A binder at this site on the 4Fe-4S ferredoxin-type domain-containing protein from a Deltaproteobacteria bacterium had two kinds of chemistry to satisfy. Exposed nonpolar side chains, which shed water when covered, lay beside polar and charged groups, which are costly to bury without partners. The binding effects described here came from predicted structures, and neither the structures nor the effects were measured.

The target sequence was: MLRKEILIFSERCCGCLLCELICSATNRNAFSPEEAFISVRPDPRGAYFTVQRKEGCKGCGRCVEACPTGALVFEEAA

The starting antibody Fv was: VH: EVQLVQSGAEVKKPGSSVKVSCKASGYTFSYHLIHWVRQAPGQSLEWIGYIFPLIGFTDYNQKFKNRATLTVDNPTNTAYMELSSLRSEDTAFYYCVNFYGSRDYWGQGTLVTVSS VL: DIQLTQSPSTLSASVGDRVTITCRASESITYNGENYLTWFQQKPGKAPKLLMYAGSKLASGVPSRFSGSGSGTEFTLTISSLQPDDFATYYCQQDDDGRFSFGQGTKVEVK

Co-folded model of the target and the binder:
């Protein structure tokens, strides 16, 4: 569980920020999206959001579980 | 001052459900996880799950996933734990817990007794 | 799921004794140099109380006779000189990004 790879498909992101909120709540002990190990930013050149994992992310997958659009998914075997 | 105050003891029959409440004060309720933990008399602690009140996200111990339901009522700063299909093995003290900084805040515990 | 096993399950001791309790995890709970292990103290009829976090850091108000050490899969709690207030049950707990599990407990009782 701790080592599953998380795949990012930023083009699927709706900008809801649920991933940042749950990540900070479980890993930073605070409601603070800037301190989450995942970030969502508007892409100024497209109709997309940019989703990135930050240094320190343990790959716990709470963000995948919270994501409503499939912008964050676990890597499947084969 | 952070406080978690739980509802009173309950006596239930097998097959029924119980809903334990936990009213929080002294902090911003929606910003912090509420964990639920139980302890059968004379036994170890057992994690049930947590809820993040701000977004309603829940996570459960797989043992309880089919029977436990965690909810909140943000306007009243109250968390709820419901456990269905009760068995005698569910007789335990049930606690709500907030881990805030380097401190823990526990409710006083709610004894749920399941007997025929 | 990460399983925690404590030893011993019960320990008889006298005031002034040095007491050591071990907690073993089924897999490493050290990540990026941080230990995700917590110790609780519980007395009969009361909720558990946080004793130590991050494997070795004392919680607020906990006396310095308590100390913790270890990393990876093996952790210890030590009481350097047991006091009457220390007869209690001790639990280790791991935190896997909000998903907890607990050791079975170690009861420290009067000899």

Numbering is sequential along each chain. Antibody residues are marked VH or VL, and unmarked residues belong to the target.

In the starting model, VH Leu33, Tyr50, Phe52, Leu54, Ile55 and Phe57 covered a largely helical patch that included Leu18, Leu21, Ile22, Ala25 and Thr26. VH Asp59 and the first and third VL loops met the charged region around Lys58, Arg62 and Glu65. This design was the first baseline, and a candidate replaced the baseline only by ranking better.

The first candidate combined VL asparagine 32 to serine with VL aspartate 95 to serine and ranked far worse. VL Asn32 had only grazed Gly56, and VL Asp95 had no stable contact. The variant could not be placed reliably, and such sparse contacts did not explain the loss.

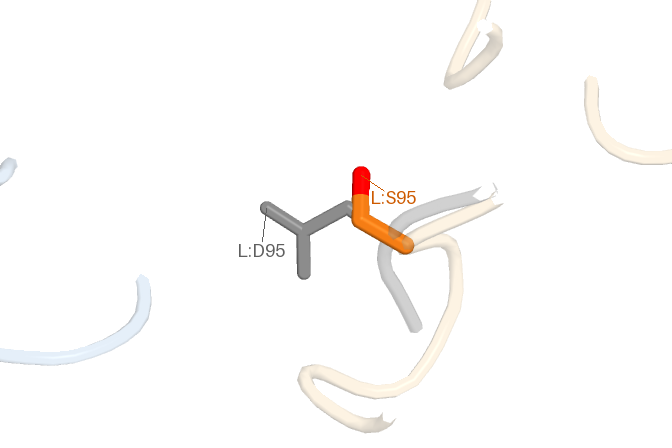
VL aspartate 95 to serine is overlaid on the baseline pose, with the old side chain gray and the new one orange; target residues, blue elsewhere, are too distant to appear. These views use one predicted model apiece and draw its polar contacts as dashes; some don't hold up in repeat predictions, and the text doesn't count them.

Together, VH phenylalanine 52 to leucine, VH phenylalanine 57 to leucine and VL aspartate 97 to phenylalanine were predicted to impair binding. The two VH rings had flanked Ile22, while VL Asp97 had formed a salt bridge with Lys58. Nonpolar and ionic contacts were thus disturbed at once, and with no dependable pose the cause remained open.

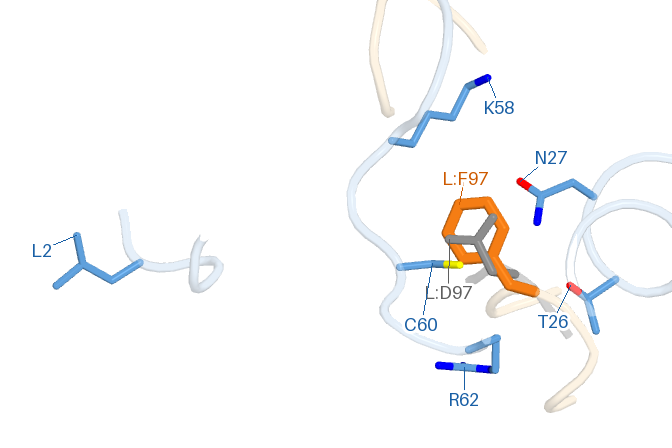
VL aspartate 97 to phenylalanine is shown with target Thr26, Asn27, Lys58, Cys60 and Arg62.

VH phenylalanine 99 to glycine left the ranking about unchanged. A marginal contact with Asn29 became a backbone hydrogen bond, while VL Tyr31 lost its bond to the Cys57 backbone. The phenyl ring apparently contributed little, and the baseline was kept.

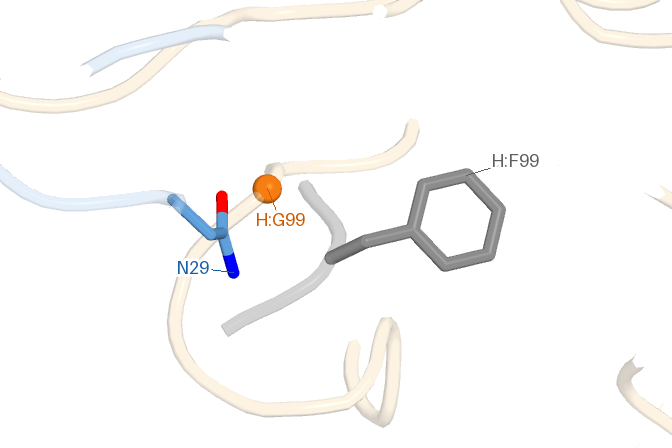
VH phenylalanine 99 to glycine is shown with target Asn29.

A candidate carrying VH leucine 54 to methionine and VL arginine 99 to tyrosine ranked worse. The leucine had rested on Leu21 and Phe31, and the arginine had paired with Glu65 despite lying near the like-charged Arg62. Losing that salt bridge was a plausible cost, but the pose was uncertain and the mutations were not separated.

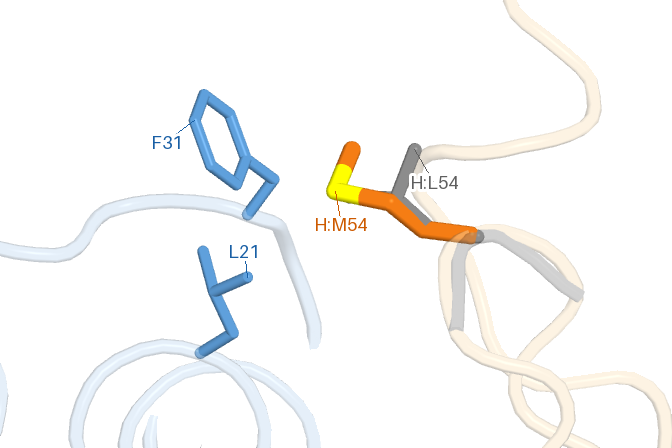
VH leucine 54 to methionine is shown with target Leu21 and Phe31.

Pairing VH phenylalanine 52 to leucine with VL aspartate 97 to isoleucine was predicted to be harmful. The first reduced a side chain lying against Leu21, Ile22 and Ala25. The second put a branched hydrocarbon where a carboxylate had met Lys58. No reliable pose emerged to show which mattered.

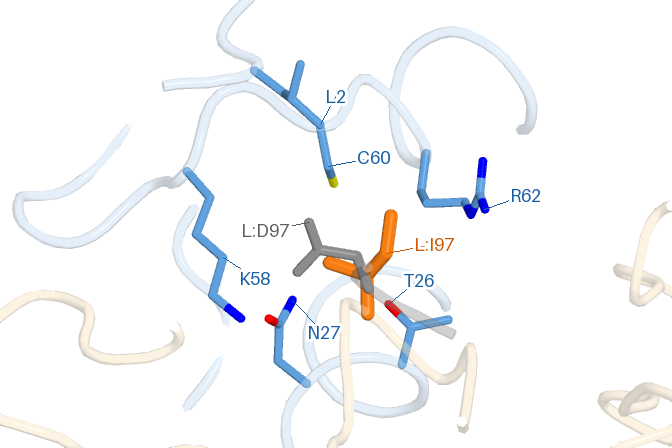
VL aspartate 97 to isoleucine is shown with target Thr26, Asn27, Lys58, Cys60 and Arg62.

VH isoleucine 55 to arginine was predicted to impair binding severely. The isoleucine had packed against Leu18, whereas the variant had no well-defined pose. A long, charged side chain was probably a poor substitute for a compact hydrocarbon on this nonpolar surface.

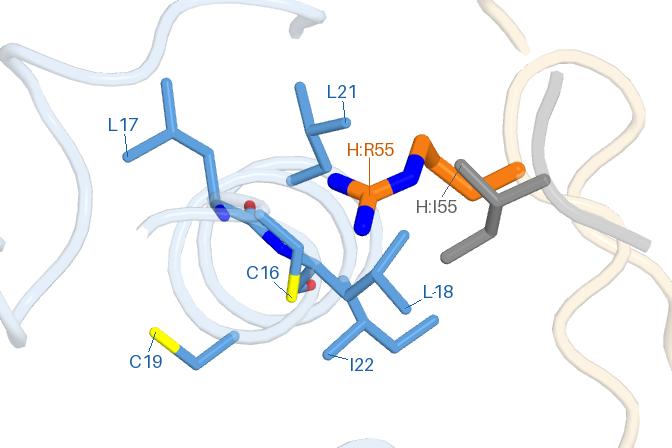
VH isoleucine 55 to arginine is overlaid on the baseline pose, near target Leu17, Leu18, Leu21 and Ile22.

VL aspartate 97 to methionine was predicted to be harmless, though it did not displace the baseline. Methionine gave up the Lys58 salt bridge but lay against Thr26, Asn27, Lys58 and Cys60 and kept the backbone hydrogen bond to Arg62. Among other changes, VL Asp96 took over the pairing with Lys58, which may explain why the charge at VL 97 was dispensable.

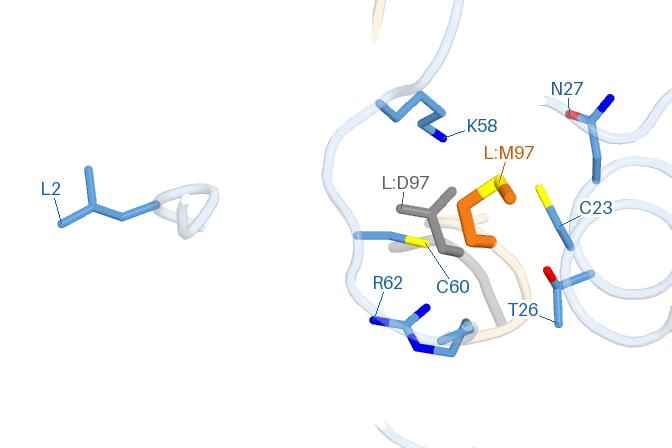
VL aspartate 97 to methionine is shown with target Thr26, Asn27, Lys58, Cys60 and Arg62.

With VH phenylalanine 57 to aspartate, the design ranked worse. The ring had spanned Ile22, Arg62, Glu65 and Ala66. Although the new pose was uncertain, a short carboxylate would be expected to cover less of that surface and could be repelled by Glu65.

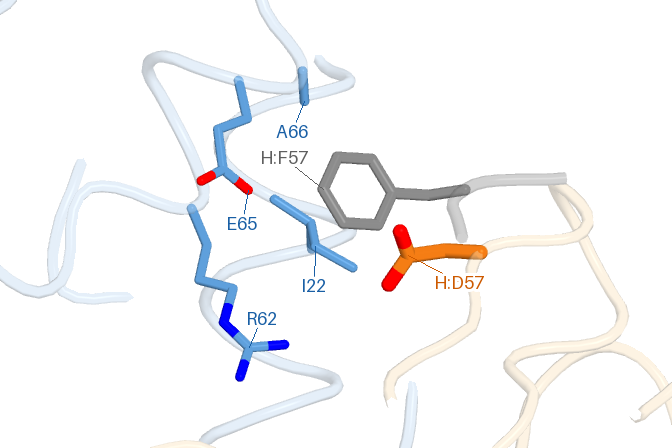
VH phenylalanine 57 to aspartate is shown with target Ile22, Arg62, Glu65 and Ala66.

The combination of VH leucine 33 to lysine, VH isoleucine 55 to leucine and VL asparagine 32 to serine ranked far worse and could not be positioned with confidence. VH Leu33 had covered Ala25 and Thr26, where a lysine might have been buried without a counter-charge. The simultaneous changes opposite Leu18 and Gly56 prevented firm attribution.

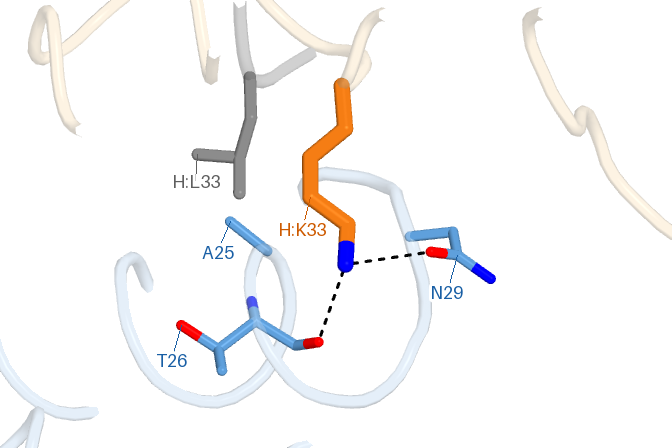
VH leucine 33 to lysine is shown with target Ala25, Thr26 and Asn29.

VH isoleucine 55 to tyrosine, made with VL asparagine 32 to glycine, was predicted to be very harmful. No trustworthy pose remained. The ring may have fitted poorly against Leu18, and glycine may have loosened the VL loop beside Gly56. Every candidate altering VL Asn32 had fared badly, but always alongside other mutations.

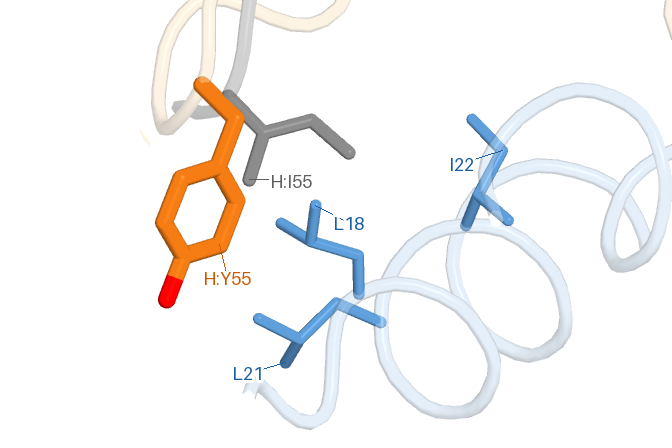
VH isoleucine 55 to tyrosine is shown with target Leu18, Leu21 and Ile22.

Changing VL tyrosine 31 to phenylalanine made little difference to predicted binding and was not adopted. The hydrogen bond to the Cys57 backbone disappeared with the hydroxyl, while the ring still lay against Cys57 and Lys58. That bond therefore seemed to be worth little.

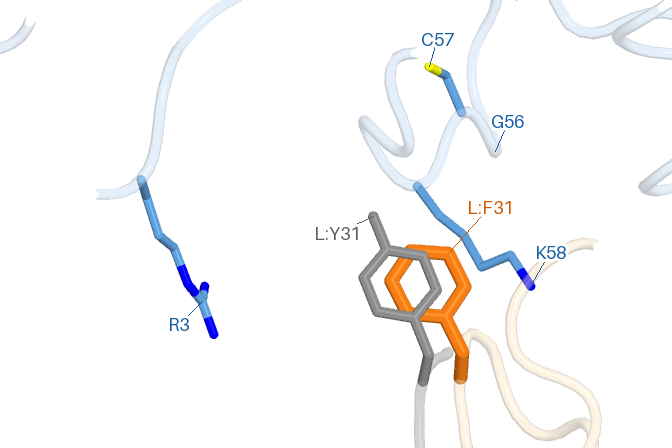
VL tyrosine 31 to phenylalanine is shown with target Gly56, Cys57 and Lys58.

When VH phenylalanine 57 to tyrosine accompanied VL tyrosine 36 to histidine, the candidate ranked far worse. One mutation added a hydroxyl to the ring beside Ile22 and Ala66, and the other made the ring against Lys58 smaller and more polar. Either could have raised the cost of excluding water, but no reliable pose supported this inference.

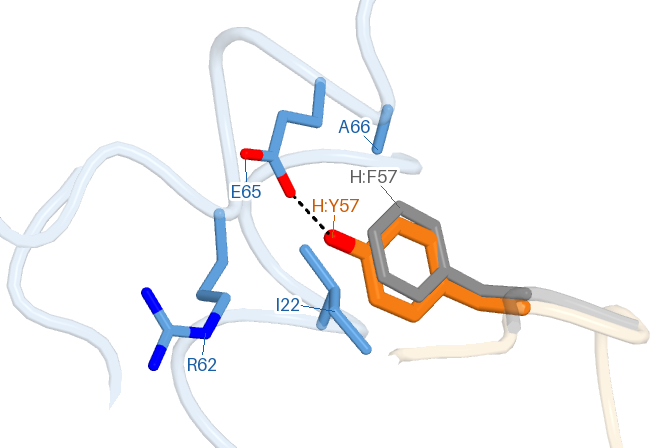
VH phenylalanine 57 to tyrosine is shown with target Ile22, Arg62, Glu65 and Ala66.

VH phenylalanine 99 to arginine was predicted to improve binding and became the baseline. Arginine packed against Asn29, which the ring had scarcely reached. VH Gly101 gained a backbone hydrogen bond with Asn29, VL Asn32 settled against Gly56, and VL Asp96 paired with Lys58, although VH Leu54 lost contact with Leu21. Since glycine had brought no gain, the long polar side chain probably helped, perhaps by reseating the interface.

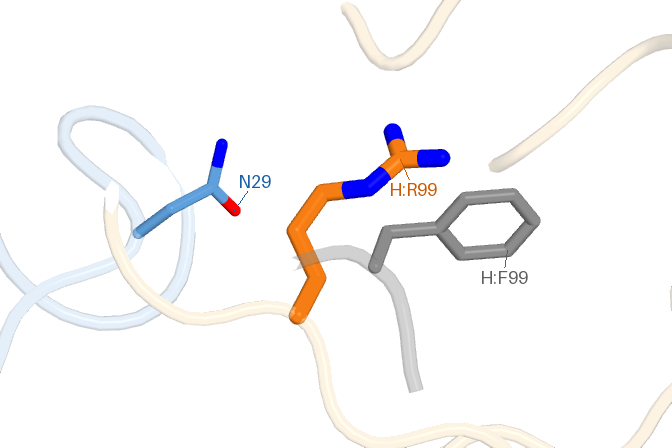
VH phenylalanine 99 to arginine is shown with target Asn29.

VH phenylalanine 52 to leucine together with VL aspartate 97 to serine ranked better, and both were carried forward. Leucine retained Ile22 and Ala25 but no longer reached Leu21. The aspartate, by then paired with Arg3 and Arg62, gave way to a serine that hydrogen-bonded to Asn27 and Lys58 and, through its backbone, to Arg62. VL Asp96 and Arg99 also gained contacts with Arg62 as VH Phe57 lost its own.

A small hydroxyl side chain plausibly suited this polar niche. The same VH leucine had fared worse alongside VL Ile97, but on a different baseline, so neither mutation could take sole credit.

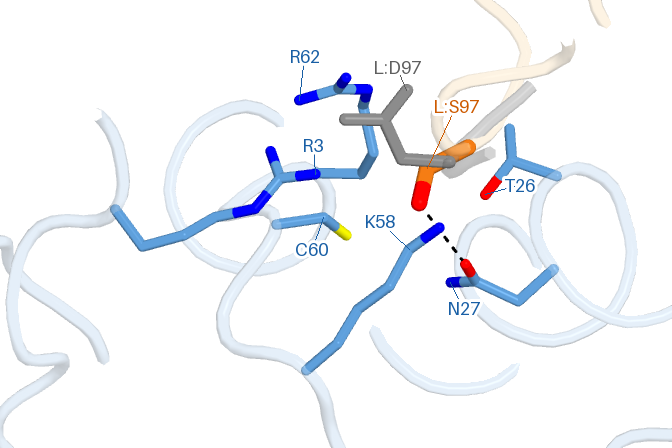
VL aspartate 97 to serine is shown with target Arg3, Asn27, Lys58, Cys60 and Arg62.

The candidate with VH tyrosine 31 to aspartate ranked about level with the baseline, which was retained. Both side chains touched Phe31, suggesting that this contact did not need an aromatic partner.

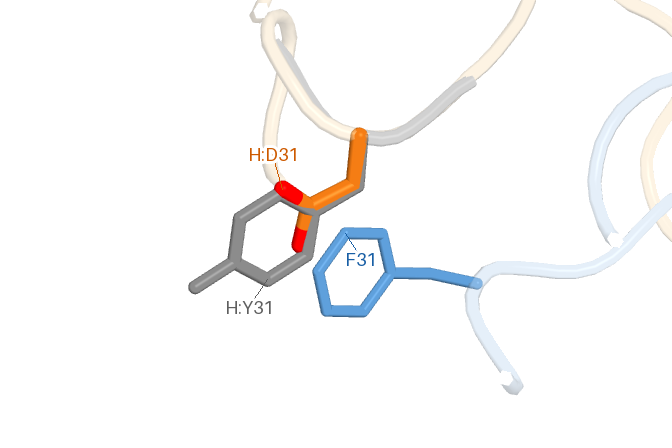
VH tyrosine 31 to aspartate is shown with target Phe31.

On its own, VH isoleucine 55 to leucine was predicted to impair binding. Leucine still met Leu18, but VL Ser97 lost its hydrogen bond to Lys58 while VL Gly98 gained a backbone bond with Thr26. Because these side chains are isomers, the result suggested that shape mattered here as well as hydrophobicity.

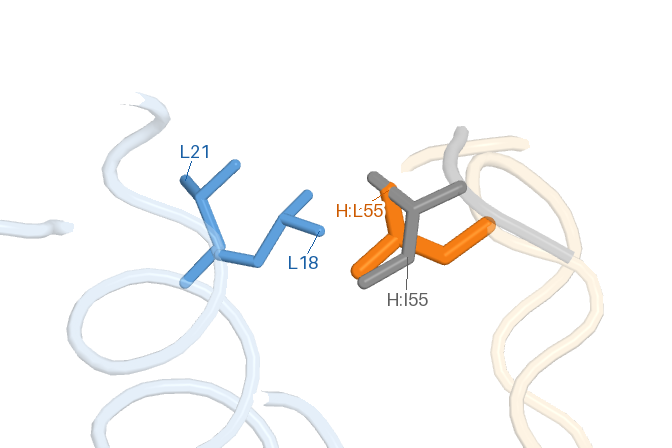
VH isoleucine 55 to leucine is shown with target Leu18 and Leu21.

VH tyrosine 31 to aspartate, VH leucine 54 to alanine and VL tyrosine 36 to tryptophan were jointly predicted to be helpful, and all entered the baseline. Both VH positions still touched Phe31. VL Tyr36 had by then no stable contact, whereas the larger indole reached Asn27; meanwhile VH Arg99 lost its packing on Asn29. As the aspartate alone had been neutral, the gain probably involved the alanine, the tryptophan or both.

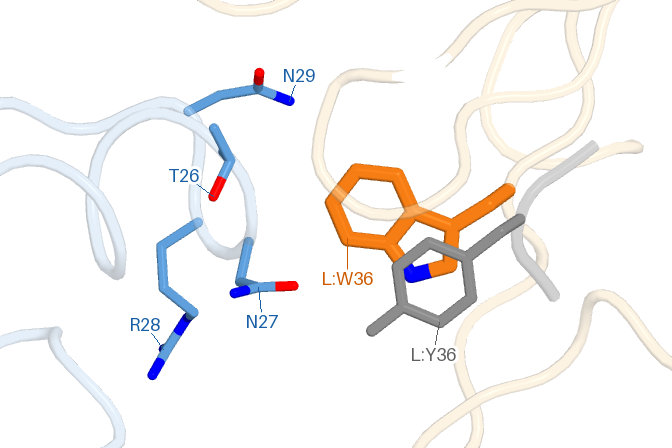
VL tyrosine 36 to tryptophan is shown with target Thr26, Asn27, Arg28 and Asn29.

A candidate joining VH leucine 52 to phenylalanine, VH isoleucine 55 to leucine and VL aspartate 96 to glycine ranked far worse, with no dependable pose. It restored bulk beside Ile22 and Ala25, repeated an unfavorable mutation at Leu18, and removed the carboxylate paired with Lys58. That salt bridge may have mattered, though its share was not isolated.

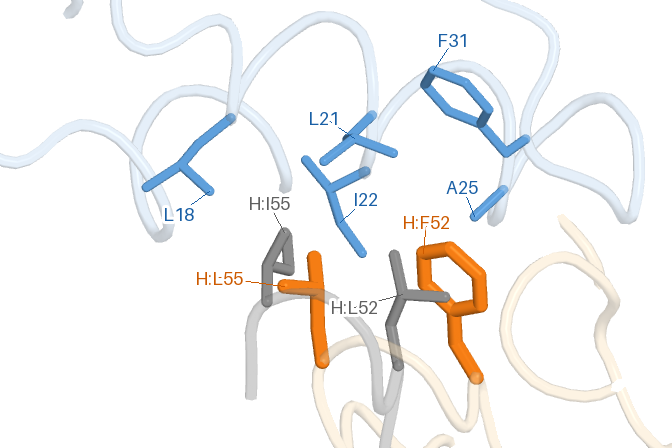
VH leucine 52 to phenylalanine and VH isoleucine 55 to leucine are shown with target Leu18, Leu21, Ile22, Ala25 and Phe31.

The best design overall therefore differed from the start at VH Asp31, Leu52, Ala54 and Arg99 and at VL Trp36 and Ser97. It ranked far better than the starting antibody, and its interface was predicted with moderate confidence.

Its sequence was: VH: EVQLVQSGAEVKKPGSSVKVSCKASGYTFSDHLIHWVRQAPGQSLEWIGYILPAIGFTDYNQKFKNRATLTVDNPTNTAYMELSSLRSEDTAFYYCVNRYGSRDYWGQGTLVTVSS VL: DIQLTQSPSTLSASVGDRVTITCRASESITYNGENWLTWFQQKPGKAPKLLMYAGSKLASGVPSRFSGSGSGTEFTLTISSLQPDDFATYYCQQDDSGRFSFGQGTKVEVK

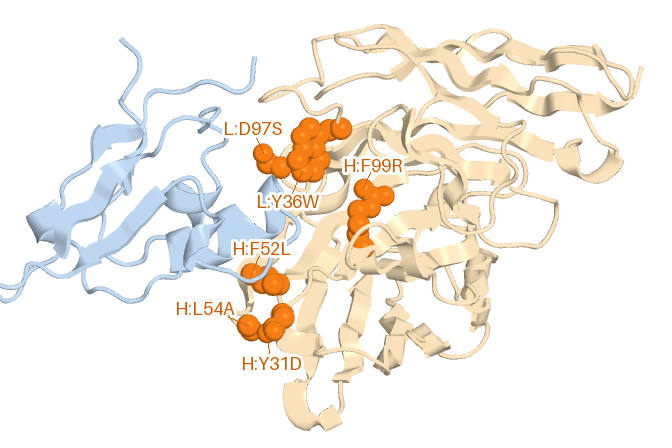
The final complex is shown with the target pale blue, the antibody pale orange and the side chains that differ from the start as orange spheres.

The predictions favored well-fitted nonpolar side chains over the helical patch: isoleucine at VH 55 against Leu18, phenylalanine at VH 57 against Ile22 and Ala66, and leucines at VH 33 and 52 with VH Tyr50 around Ala25 and Thr26. Opposite Phe31, small residues sufficed at VH 31 and 54. Arginine was preferred at VH 99, although its direct contact did not persist.

In the polar region, the favored design matched charges, with VL Asp96 facing Lys58, VH Asp59 facing Arg62 and VL Arg99 facing Glu65. It also placed a small hydrogen-bonding serine at VL 97 between Asn27 and Lys58, and a broad ring at VL 36 against Asn27. The clearest changes to avoid were arginine or even leucine at VH 55 and aspartate at VH 57. On weaker evidence from combined mutations, the predictions also argued against charging VH 33, replacing VL Asn32, or removing the charges at VL 96 and 99.